Reading a Nanobody Interface, Change by Change

Target, a plasmid stabilization system protein from the Microgenomates group (perhaps one domain of it): MRITPSTQFDEDLENLSKKDNILLKRVIKTLSLLGENPRHPSLRLHKLIVEGVHSVSVTMKVRIIFRIRNNEAILLRIGNHDEVY
Starting binder, a nanobody of 126 residues: DVQLVESGGGLVQAGGSLRLSCAASGFTFSKAAMYWGRQAPGKGREWVSGINRGGDFTAYASSVKGRFTISRDNAKNTLYLQMNNLKPEDTALYYCVKPSPGTEDDDDDDDPIDYWGQGTQVTVSS

This is the structural model for those sequences.
């Protein structure tokens, strides 16, 4: 599955990771797993109320919000669990 | 089992360019995220850049963003780092890194079970 970040996702990630490369490393691992198997248990995939929108875990507190279509994951947002729901 | 062999380092003047390569074996390269790391003299290890398994998502440490480009060729089991506009502070031993085994998403990025190659030296003179 291809991965396509949106402008808003890029801004979210830049804000979250300004001083900490650990989050960047984890996002890369999460996106590799998402591309291989979106149903992998460690992703904690959730279908959201908005049609076609899903979330996966990066850490216990940080999630990625994305839309799936045509074998592509369009990354919409990244942030703390409480902030992106 | 995992082998990572870096090459392409050397001596270059500031403002110059180098392209590093990493030949990978002993695992399914096309299913693994990959990183570049470096260690400058007298300093700890520093993450430089990372790429997801498909190559469609990349990230960079702020110190190299806009100057370095990570890429991969899954058909050749090879990871690359294009380094442009090199600065003396880029002088370091550069390592190809395979993050922790793919069957477990361990959040401990300082874990010594990450696989590091032997490194290739990059020296940037002013």
């Amino acid at each position: 599955m291809r991965i396509t970040p949106s402008t808003q996702f890029d801004e979210d990630l830049e804000n979250l990771s300004k001083k900490d490369n650990i989050l960047l490393k984890r996002v890369i691992k999460t996106l590799s797993l998402l591309g291989e198997n979106p149903r992998h248990p460690s992703l904690r995939l959730h279908k959201l109320i908005v049609e076609g929108v899903h979330s996966v875990s990066v850490t216990m507190k940080v999630r990625i919000i994305f839309r799936i279509r045509n074998n592509e994951a369009i990354l919409l947002r990244i942030g703390n669990h409480d902030e992106v729901y | 089992d995992v082998q990572l062999v870096e090459s392409g380092g050397g001596l270059v003047q500031a403002g110059g360019s180098l392209r590093l390569s990493c030949a990978a074996s002993g695992f399914t390269f096309s299913k693994a995220a990959m990183y570049w790391g470096r260690q400058a003299p007298g300093k700890g290890r520093e993450w430089v850049s990372g790429i997801n398994r498909g190559g469609d998502f990349t990230a960079y440490a702020s110190s190299v963003k806009g100057r370095f480009t990570i890429s991969r060729d899954n058909a050749k089991n090879t990871l690359y780092l294009q380094m442009n506009n090199l600065k003396p502070e880029d002088t370091a031993l550069y390592y190809c890194v395979k993050p922790s085994p793919g069957t477990e998403d361990d959040d401990d990025d300082d874990d010594p079970i990450d696989y590091w190659g032997q490194g290739t030296q990059v020296t940037v003179s002013s």

Residues are numbered sequentially along each chain as shown, not by an antibody scheme. Every structure and outcome here is computed: each verdict comes from a model's scoring of a predicted interface, and no experiment has tested any of them.

The site on the target is built mainly from helices. It mixes greasy residues (Phe9, Leu24, Val27, Ile28, Leu31, Leu33) with basic ones (Lys25, Arg26, Lys29, Arg44) and one nearby acid, Glu36. Strand residues such as Ile3 and loop residues such as Val58 and Met60 border it.

In the starting model, the binder's CDR2 supplies Phe57, which lies against the target's Phe9, Val27, Ile28 and Leu31. Tyr35 in CDR1 touches Lys25, Ile28 and Lys29, and its side chain hydrogen-bonds to the backbone of Lys25. Framework Trp47 covers Asn21, Leu24, Lys25 and Ile28. CDR3 carries a long run of aspartates close to the basic residues.

Each round makes its changes together on the template, meaning the best design so far. Try to answer each question before reading on.

1. Round 1 changes Lys31 to Arg in CDR1, and Ser100 to Arg and Asp107 to Glu in CDR3. In the template, Lys31 only grazes the target's Glu36 and Ser100 only grazes Lys29, while the backbone of Asp107 hydrogen-bonds to Arg26. How would you summarise the predicted binding consequence of this triple variant?
Prediction: enhanced binding, by a plain margin; all three changes enter the template. Arg31 now forms a salt bridge with Glu36, and the backbone of Arg100 hydrogen-bonds to Lys29. Glu107 has no steady contact, and Asn52 loses its touch on Ser32. The opposite charges of Arg31 and Glu36 plausibly help, but the round cannot divide the credit.

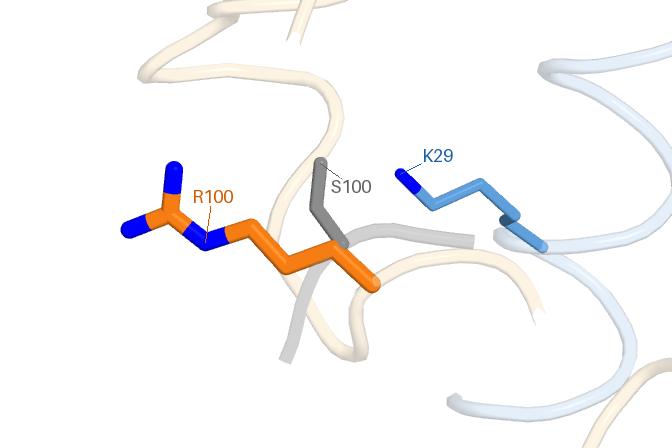
Close-up of Ser100 to Arg beside the target's Lys29, with the old side chain gray, the new one orange and target residues blue. These views use one predicted model apiece and draw its polar contacts as dashes; the discussion ignores those that don't recur across predictions.

2. Round 2 changes Arg100 to Pro and Asp105 to Thr, both in CDR3. In the template, the backbone of Arg100 hydrogen-bonds to the target's Lys29, and Asp105 forms a salt bridge with Arg44. Which direction does predicted affinity move?
Prediction: downward, by a large step; the template stands. The model finds no trustworthy placement for this variant, so there are no new contacts to read. One inference is that uncharged Thr cannot replace the charge pairing of Asp105 with Arg44, though the proline may matter as much.

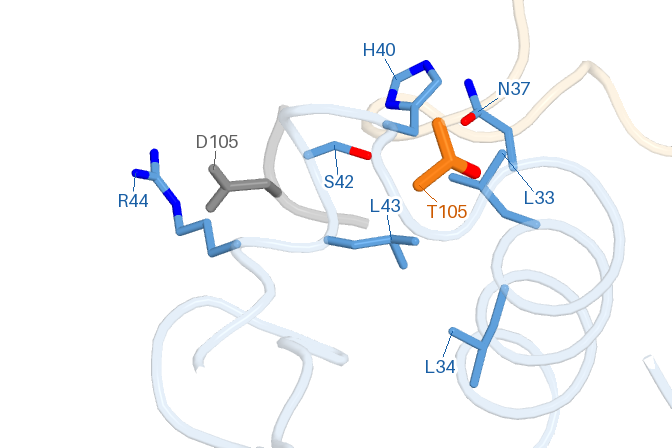
Close-up of Asp105 to Thr, laid onto the earlier design's pose, with target residues including Leu33, Ser42 and Arg44.

3. Round 3 changes Gly50 to Ala and Asn52 to Arg, both in CDR2. Gly50 lies lightly against the target's Ile28, and Asn52 makes slight contact with Ile3, Ile28 and Ser32. Compared with the template, is predicted binding improved?
Prediction: no, it declines sharply, and neither change is kept. Again the model offers no dependable pose. Both new side chains are larger than the old ones, so crowding is a reasonable suspicion, but the two effects cannot be separated.

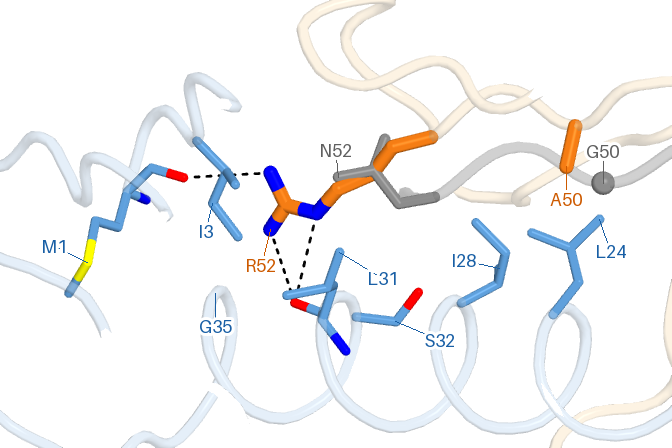
Close-up of Asn52 to Arg and Gly50 to Ala, with target residues including Ile3, Ile28, Ser32 and Gly35.

4. Round 4 changes Arg31 to Gln in CDR1 and Gly50 to Arg in CDR2. Arg31 holds the salt bridge with the target's Glu36; Gly50 sits lightly by Ile28. Hypothetically, would this pair make the binder worse or better at binding, as predicted?
Prediction: worse, and by a wide margin; the template is unchanged. No reliable placement emerges. Gln is polar but uncharged, so it cannot form a salt bridge with Glu36. The long, charged Arg50 beside a greasy residue arrived in the same round and could be equally to blame.

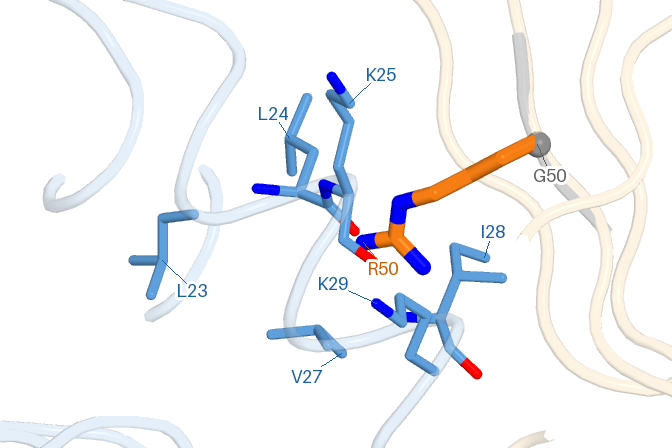
Close-up of Gly50 to Arg, laid onto the earlier design's pose, with target residues including Leu24, Lys25, Ile28 and Lys29.

5. Round 5 changes Asp56 to Asn in CDR2 and Asp109 to Glu in CDR3. The side chain of Asp56 hydrogen-bonds to the backbone of the target's Ile3, and the residue also touches Arg2 and Ile3. Asp109 has no steady partner. Is the predicted effect on interface affinity enhancing, neutral or detrimental?
Prediction: detrimental, strongly so; the template holds. Asn56 keeps its hydrogen bond and its contact with Ile3 but loses Arg2, while Glu109 comes only slightly near Lys25. Phe57 even gains contact with Leu13. Losing a negative charge near Arg2 may hurt, yet the listed contacts do not explain so large a drop.

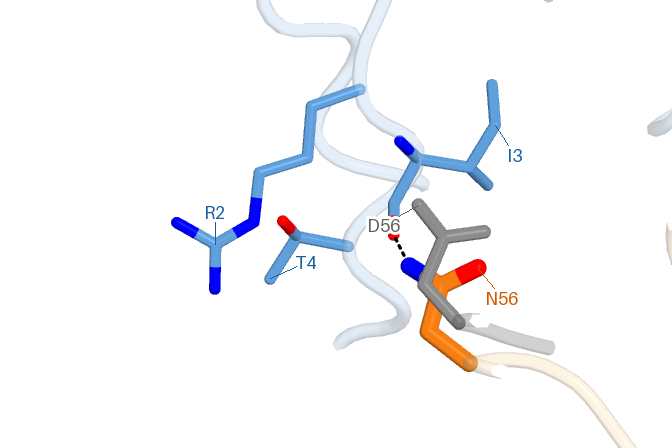
Close-up of Asp56 to Asn beside the target's Arg2, Ile3 and Thr4.

6. Round 6 changes Phe57 to Pro in CDR2 and Asp105 to Ala in CDR3. Phe57 touches the target's Pro5, Phe9, Val27, Ile28 and Leu31; Asp105 pairs with Arg44. How would you characterise the predicted binding outcome?
Prediction: badly impaired binding, with nothing carried forward. The variant has no pose worth interpreting. Pro is smaller than Phe and not aromatic, so it probably covers the greasy patch poorly, although the loss of the charge at 105 is mixed into the same result.

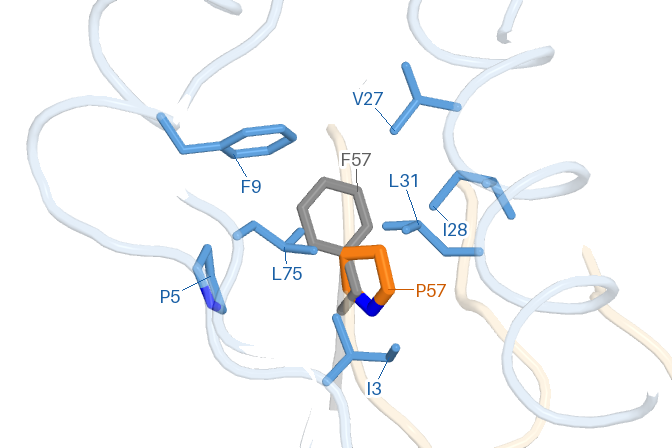
Close-up of Phe57 to Pro, laid onto the earlier design's pose, with target residues including Pro5, Phe9, Val27, Ile28 and Leu31.

7. Round 7 changes Arg53 to Asn in CDR2 and Glu104 to Gly in CDR3. The backbone of Arg53 hydrogen-bonds to the target's Ser32, and the residue also touches Ser32 and Glu36. Glu104 only brushes Lys29 and Ser42. What is the predicted binding consequence?
Prediction: enhanced binding, a plain gain; both changes join the template. Asn53 keeps the backbone hydrogen bond to Ser32 and adds one from its side chain to the Ser32 backbone, but gives up Glu36. Gly104 lies lightly by Val58. A small polar residue plausibly suits Ser32, though the share due to Gly104 is unknown.

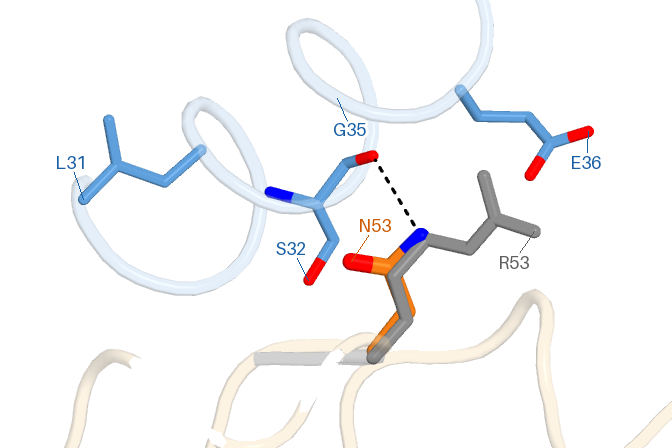
Close-up of Arg53 to Asn beside the target's Leu31, Ser32, Gly35 and Glu36.

8. Round 8 changes Arg31 to Tyr in CDR1, Asn53 to Tyr in CDR2 and Glu107 to Asp in CDR3. In the template, Arg31 pairs with the target's Glu36, Asn53 makes its two hydrogen bonds to Ser32, and Glu107 now forms a salt bridge with Lys29. Which way does predicted affinity go?
Prediction: far downward; the template stays put. Tyr31 still touches Glu36, but without a salt bridge. Tyr53 keeps its backbone bond to Ser32, and its side chain gains a hydrogen bond to the backbone of Met1. Asp107 merely skims Arg26. The likely cost is the loss of two charge pairs, which the new tyrosine contacts do not offset.

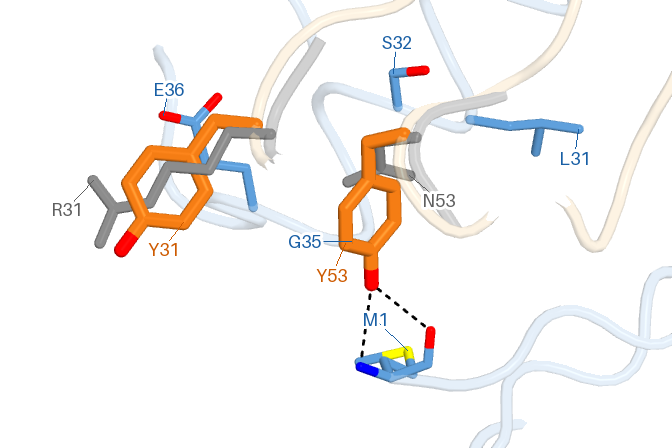
Close-up of Asn53 to Tyr and Arg31 to Tyr, with the target's Met1, Leu31, Ser32, Gly35 and Glu36.

9. Round 9 changes Tyr35 to Asn in CDR1, Phe57 to Gly in CDR2 and Glu107 to Lys in CDR3. Tyr35 touches the target's Lys25, Ile28 and Lys29 and bonds to the Lys25 backbone. Phe57 covers Phe9, Val27, Ile28 and Leu31, and Glu107 pairs with Lys29. Does this version improve predicted binding over the template?
Prediction: no, binding falls heavily, and all three changes are dropped. The model cannot place the variant with confidence. Gly has no side chain with which to cover the greasy patch, a probable contributor, but three simultaneous losses cannot be ranked.

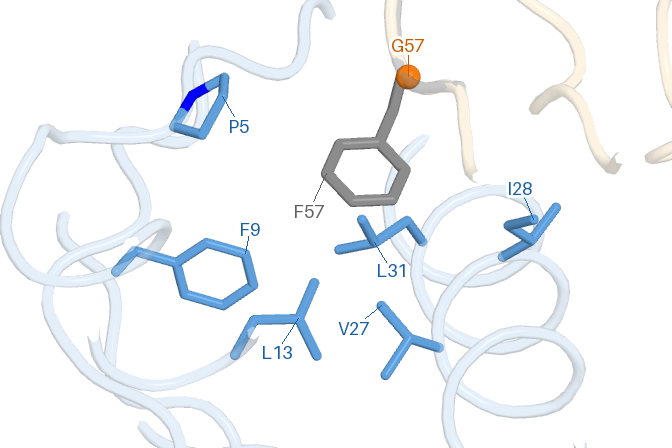
Close-up of Phe57 to Gly, laid onto the earlier design's pose, with the target's Phe9, Leu13, Val27, Ile28 and Leu31 among those drawn.

10. Round 10 changes Asn53 back to Arg in CDR2 and Gly102 to Phe in CDR3. Asn53 makes its two hydrogen bonds to the target's Ser32, while Gly102 just reaches Ser42. Would the pair make predicted binding better or worse?
Prediction: better, by a plain margin; Arg53 and Phe102 enter the template. Phe102 touches Lys29, Thr30, Leu33, Ser42, Leu43 and Val58. Arg53 keeps the backbone bond to Ser32 and regains contact with Glu36, and the backbone of Asp105 now bonds to Arg26. The broad new aromatic contact is a likely contributor, though Arg53 came with it.

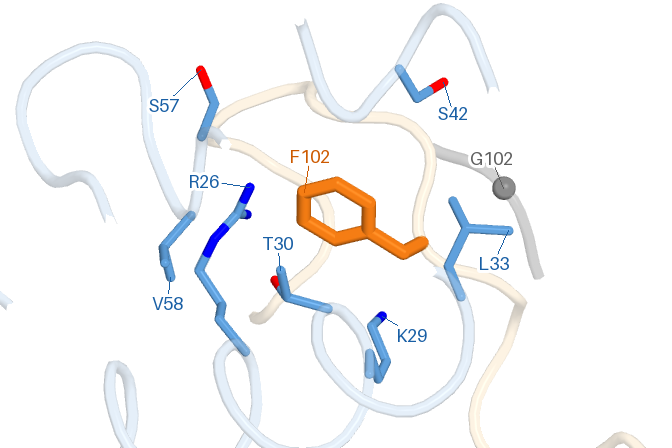
Close-up of Gly102 to Phe, with target residues including Lys29, Thr30, Leu33, Ser42 and Val58.

11. Round 11 changes Pro101 to Ala and Phe102 to Val, neighbours in CDR3. Pro101 has only a faint contact with the target's Lys29; Phe102 has the six contacts just described. Classify the predicted effect: enhancing, neutral or detrimental?
Prediction: detrimental, by a large margin; the template is retained. No dependable pose is found. Val is greasy but smaller than Phe and not aromatic, so it presumably covers less of the surface. The part played by Ala101 stays open.

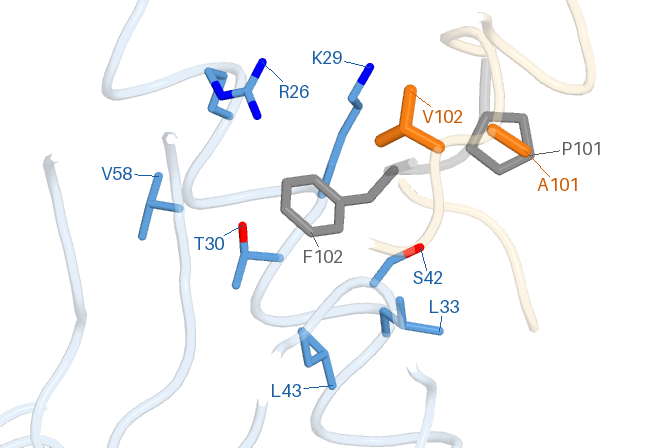
Close-up of Phe102 to Val and Pro101 to Ala, laid onto the earlier design's pose, with target residues including Lys29, Leu33, Leu43 and Val58.

12. Round 12 changes Tyr35 to Trp in CDR1 and Pro101 to Trp in CDR3. Tyr35 touches the target's Lys25, Ile28 and Lys29 and bonds to the Lys25 backbone; Pro101 is nearly idle beside Lys29. What is the predicted binding outcome?
Prediction: severely impaired binding; neither Trp is kept. Trp35 retains the three contacts but loses the hydrogen bond. Trp101 gains Lys29, Ser32 and Leu33, while Phe102 loses Lys29, Ser42 and Val58. Perhaps the bulky Trp101 disturbs its neighbour, so that new contact comes at the expense of old.

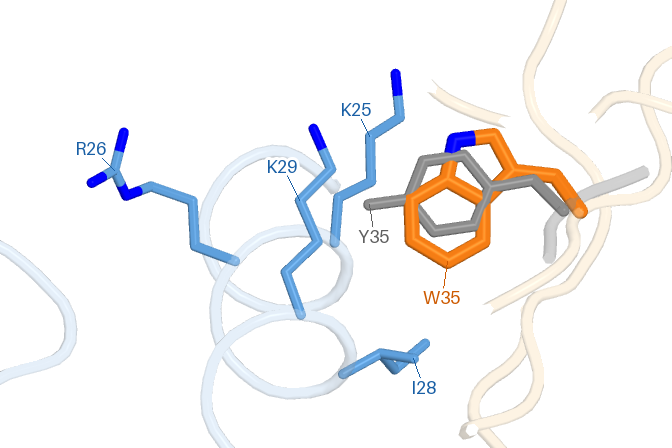
Close-up of Tyr35 to Trp beside the target's Lys25, Arg26, Ile28 and Lys29.

13. Round 13 changes Tyr35 to Thr in CDR1, Thr58 to Ile in CDR2 and Pro101 to Trp in CDR3. Tyr35 has the role just described, while Thr58 and Pro101 make only marginal contact, with the target's Ile28 and Lys29 respectively. What is the predicted consequence for binding?
Prediction: strongly reduced binding; the template remains. The model gives no placement to rely on. Thr is much smaller than Tyr and lacks its ring, so it probably cannot span the same contacts, but the other two changes may share the blame.

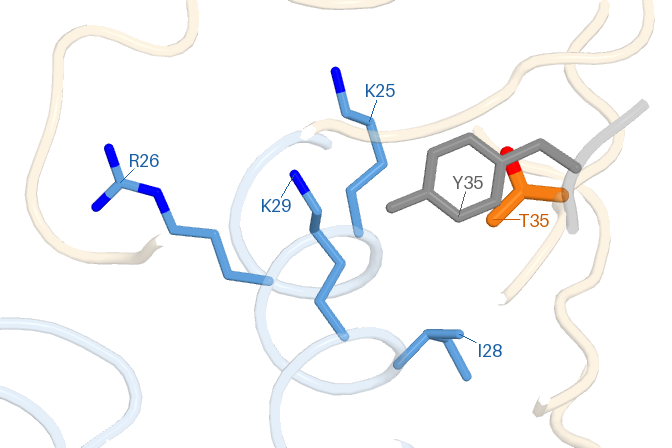
Close-up of Tyr35 to Thr beside the target's Lys25, Arg26, Ile28 and Lys29.

14. Round 14 changes Asn52 to Tyr in CDR2 and Thr103 to Ser in CDR3. Asn52 touches the target's Ser32, and the backbone of Thr103 hydrogen-bonds to Ser42. In which direction does predicted affinity move?
Prediction: sharply downward; both changes are discarded. Tyr52 touches Ile3, Leu31 and Ser32, and its side chain bonds to the Met1 backbone. Yet Ser103 has no steady contact, Arg31 loses its salt bridge, and Tyr35 loses both its hydrogen bond and Ile28. The larger Tyr52 may upset its surroundings, an inference the paired change leaves uncertain.

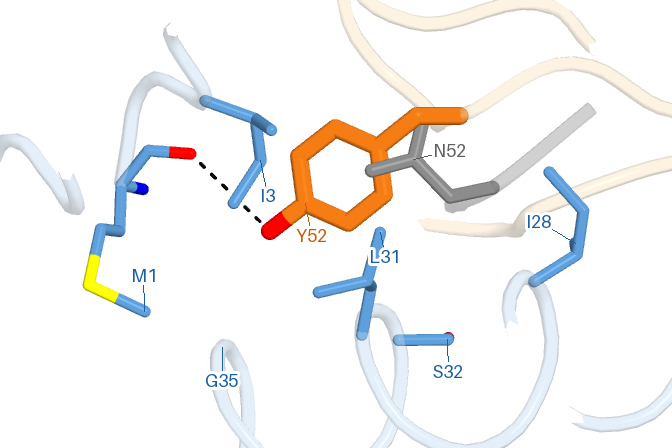
Close-up of Asn52 to Tyr, with target residues including Met1, Ile3, Leu31 and Ser32.

15. Round 15 changes Phe102 to Asn and Asp106 to Phe, both in CDR3. Phe102 has its six contacts; Asp106 touches the target's Met60, and its side chain hydrogen-bonds to the Met60 backbone. Is predicted binding better than the template's?
Prediction: no, it declines, plainly rather than drastically, and the template stands. Asn102 keeps only Leu33. Phe106 still touches Met60, and its backbone bonds to Arg26, but the Asp105 backbone bond to Arg26 and the Asn52 contact with Ser32 disappear. Small, polar Asn is probably a poor stand-in for Phe here.

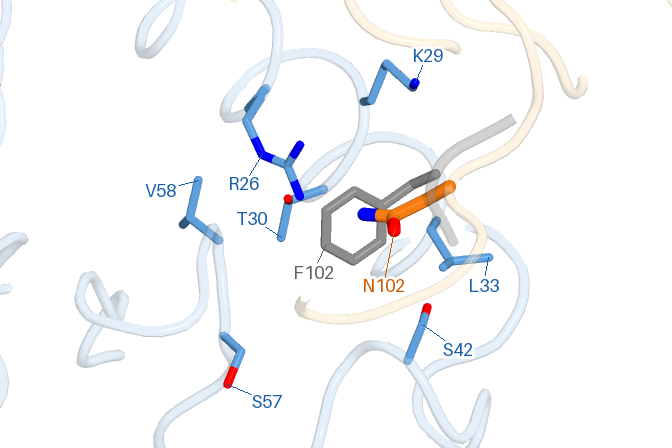
Close-up of Phe102 to Asn, with target residues including Lys29, Thr30, Leu33, Ser42 and Val58.

16. Round 16 changes Arg53 to Tyr in CDR2 and Phe102 to Leu in CDR3. Arg53 touches the target's Ser32 and Glu36 and has its backbone bond to Ser32; Phe102 has its six contacts. Would this pair be better or worse at binding, as predicted?
Prediction: worse, by a plain margin; neither change is adopted. Tyr53 keeps the Ser32 bond and adds a side-chain bond to the Gly35 backbone, but loses Glu36. Leu102 touches Arg26, Lys29, Thr30 and Leu33, but not Ser42, Leu43 or Val58. Leu is greasy but not aromatic, which may explain its narrower reach.

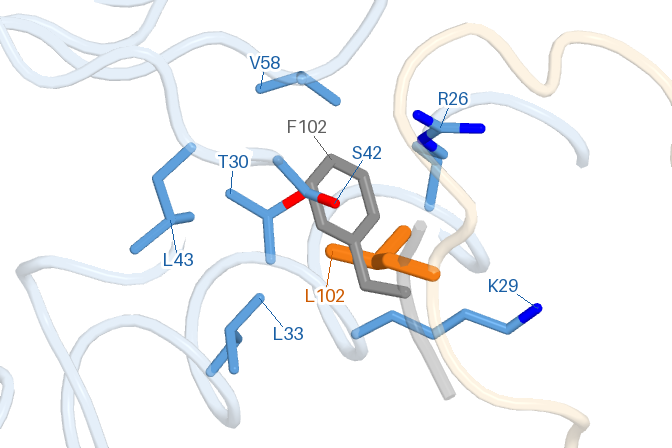
Close-up of Phe102 to Leu, with target residues including Arg26, Lys29, Leu33, Leu43 and Val58.

The best design is therefore the template formed in round 10. It differs from the start by Arg31, Arg100, Phe102, Gly104 and Glu107, and is predicted to bind far better than the start.

Final binder: DVQLVESGGGLVQAGGSLRLSCAASGFTFSRAAMYWGRQAPGKGREWVSGINRGGDFTAYASSVKGRFTISRDNAKNTLYLQMNNLKPEDTALYYCVKPRPFTGDDEDDDDPIDYWGQGTQVTVSS

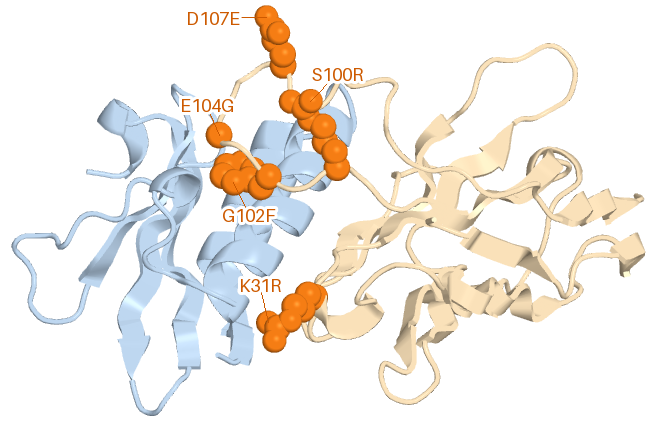
The whole final complex, with the target pale blue, the binder pale orange and the side chains that differ from the start shown as orange spheres.

What does this target want from a binder? Every round combined changes, so these lessons are what the predictions favor, not isolated effects.

The greasy helical surface favors aromatic side chains at three positions. Phe57 covers the patch around Phe9, Val27, Ile28 and Leu31, and rounds with Pro or Gly there fail. Tyr35 offers both a ring and a hydrogen bond to the Lys25 backbone; Trp, Thr and Asn all appear in losing rounds. Phe102 reaches from Lys29 to Val58, and Val, Leu and Asn all accompany losses.

Charge should match the target locally. Arg31 suits Glu36, whereas Gln and Tyr occur in failing rounds. Asp56 is favored near Arg2 and Ile3. Acids at 105 and 106 also look worth keeping, though their contacts shift between models. Glu107 is less certain, since it has no listed contact in the final model.

Position 53 is more forgiving: Arg and Asn both appear in improved designs, while Tyr appears only in losing ones. Gly50 and Asn52 are best left small, since every larger replacement tried there coincides with a loss. Pro is a doubtful choice at 100, as are Ala and Trp at 101. Above all, avoid judging a change by its new contacts alone: several losing variants gained some while losing others elsewhere.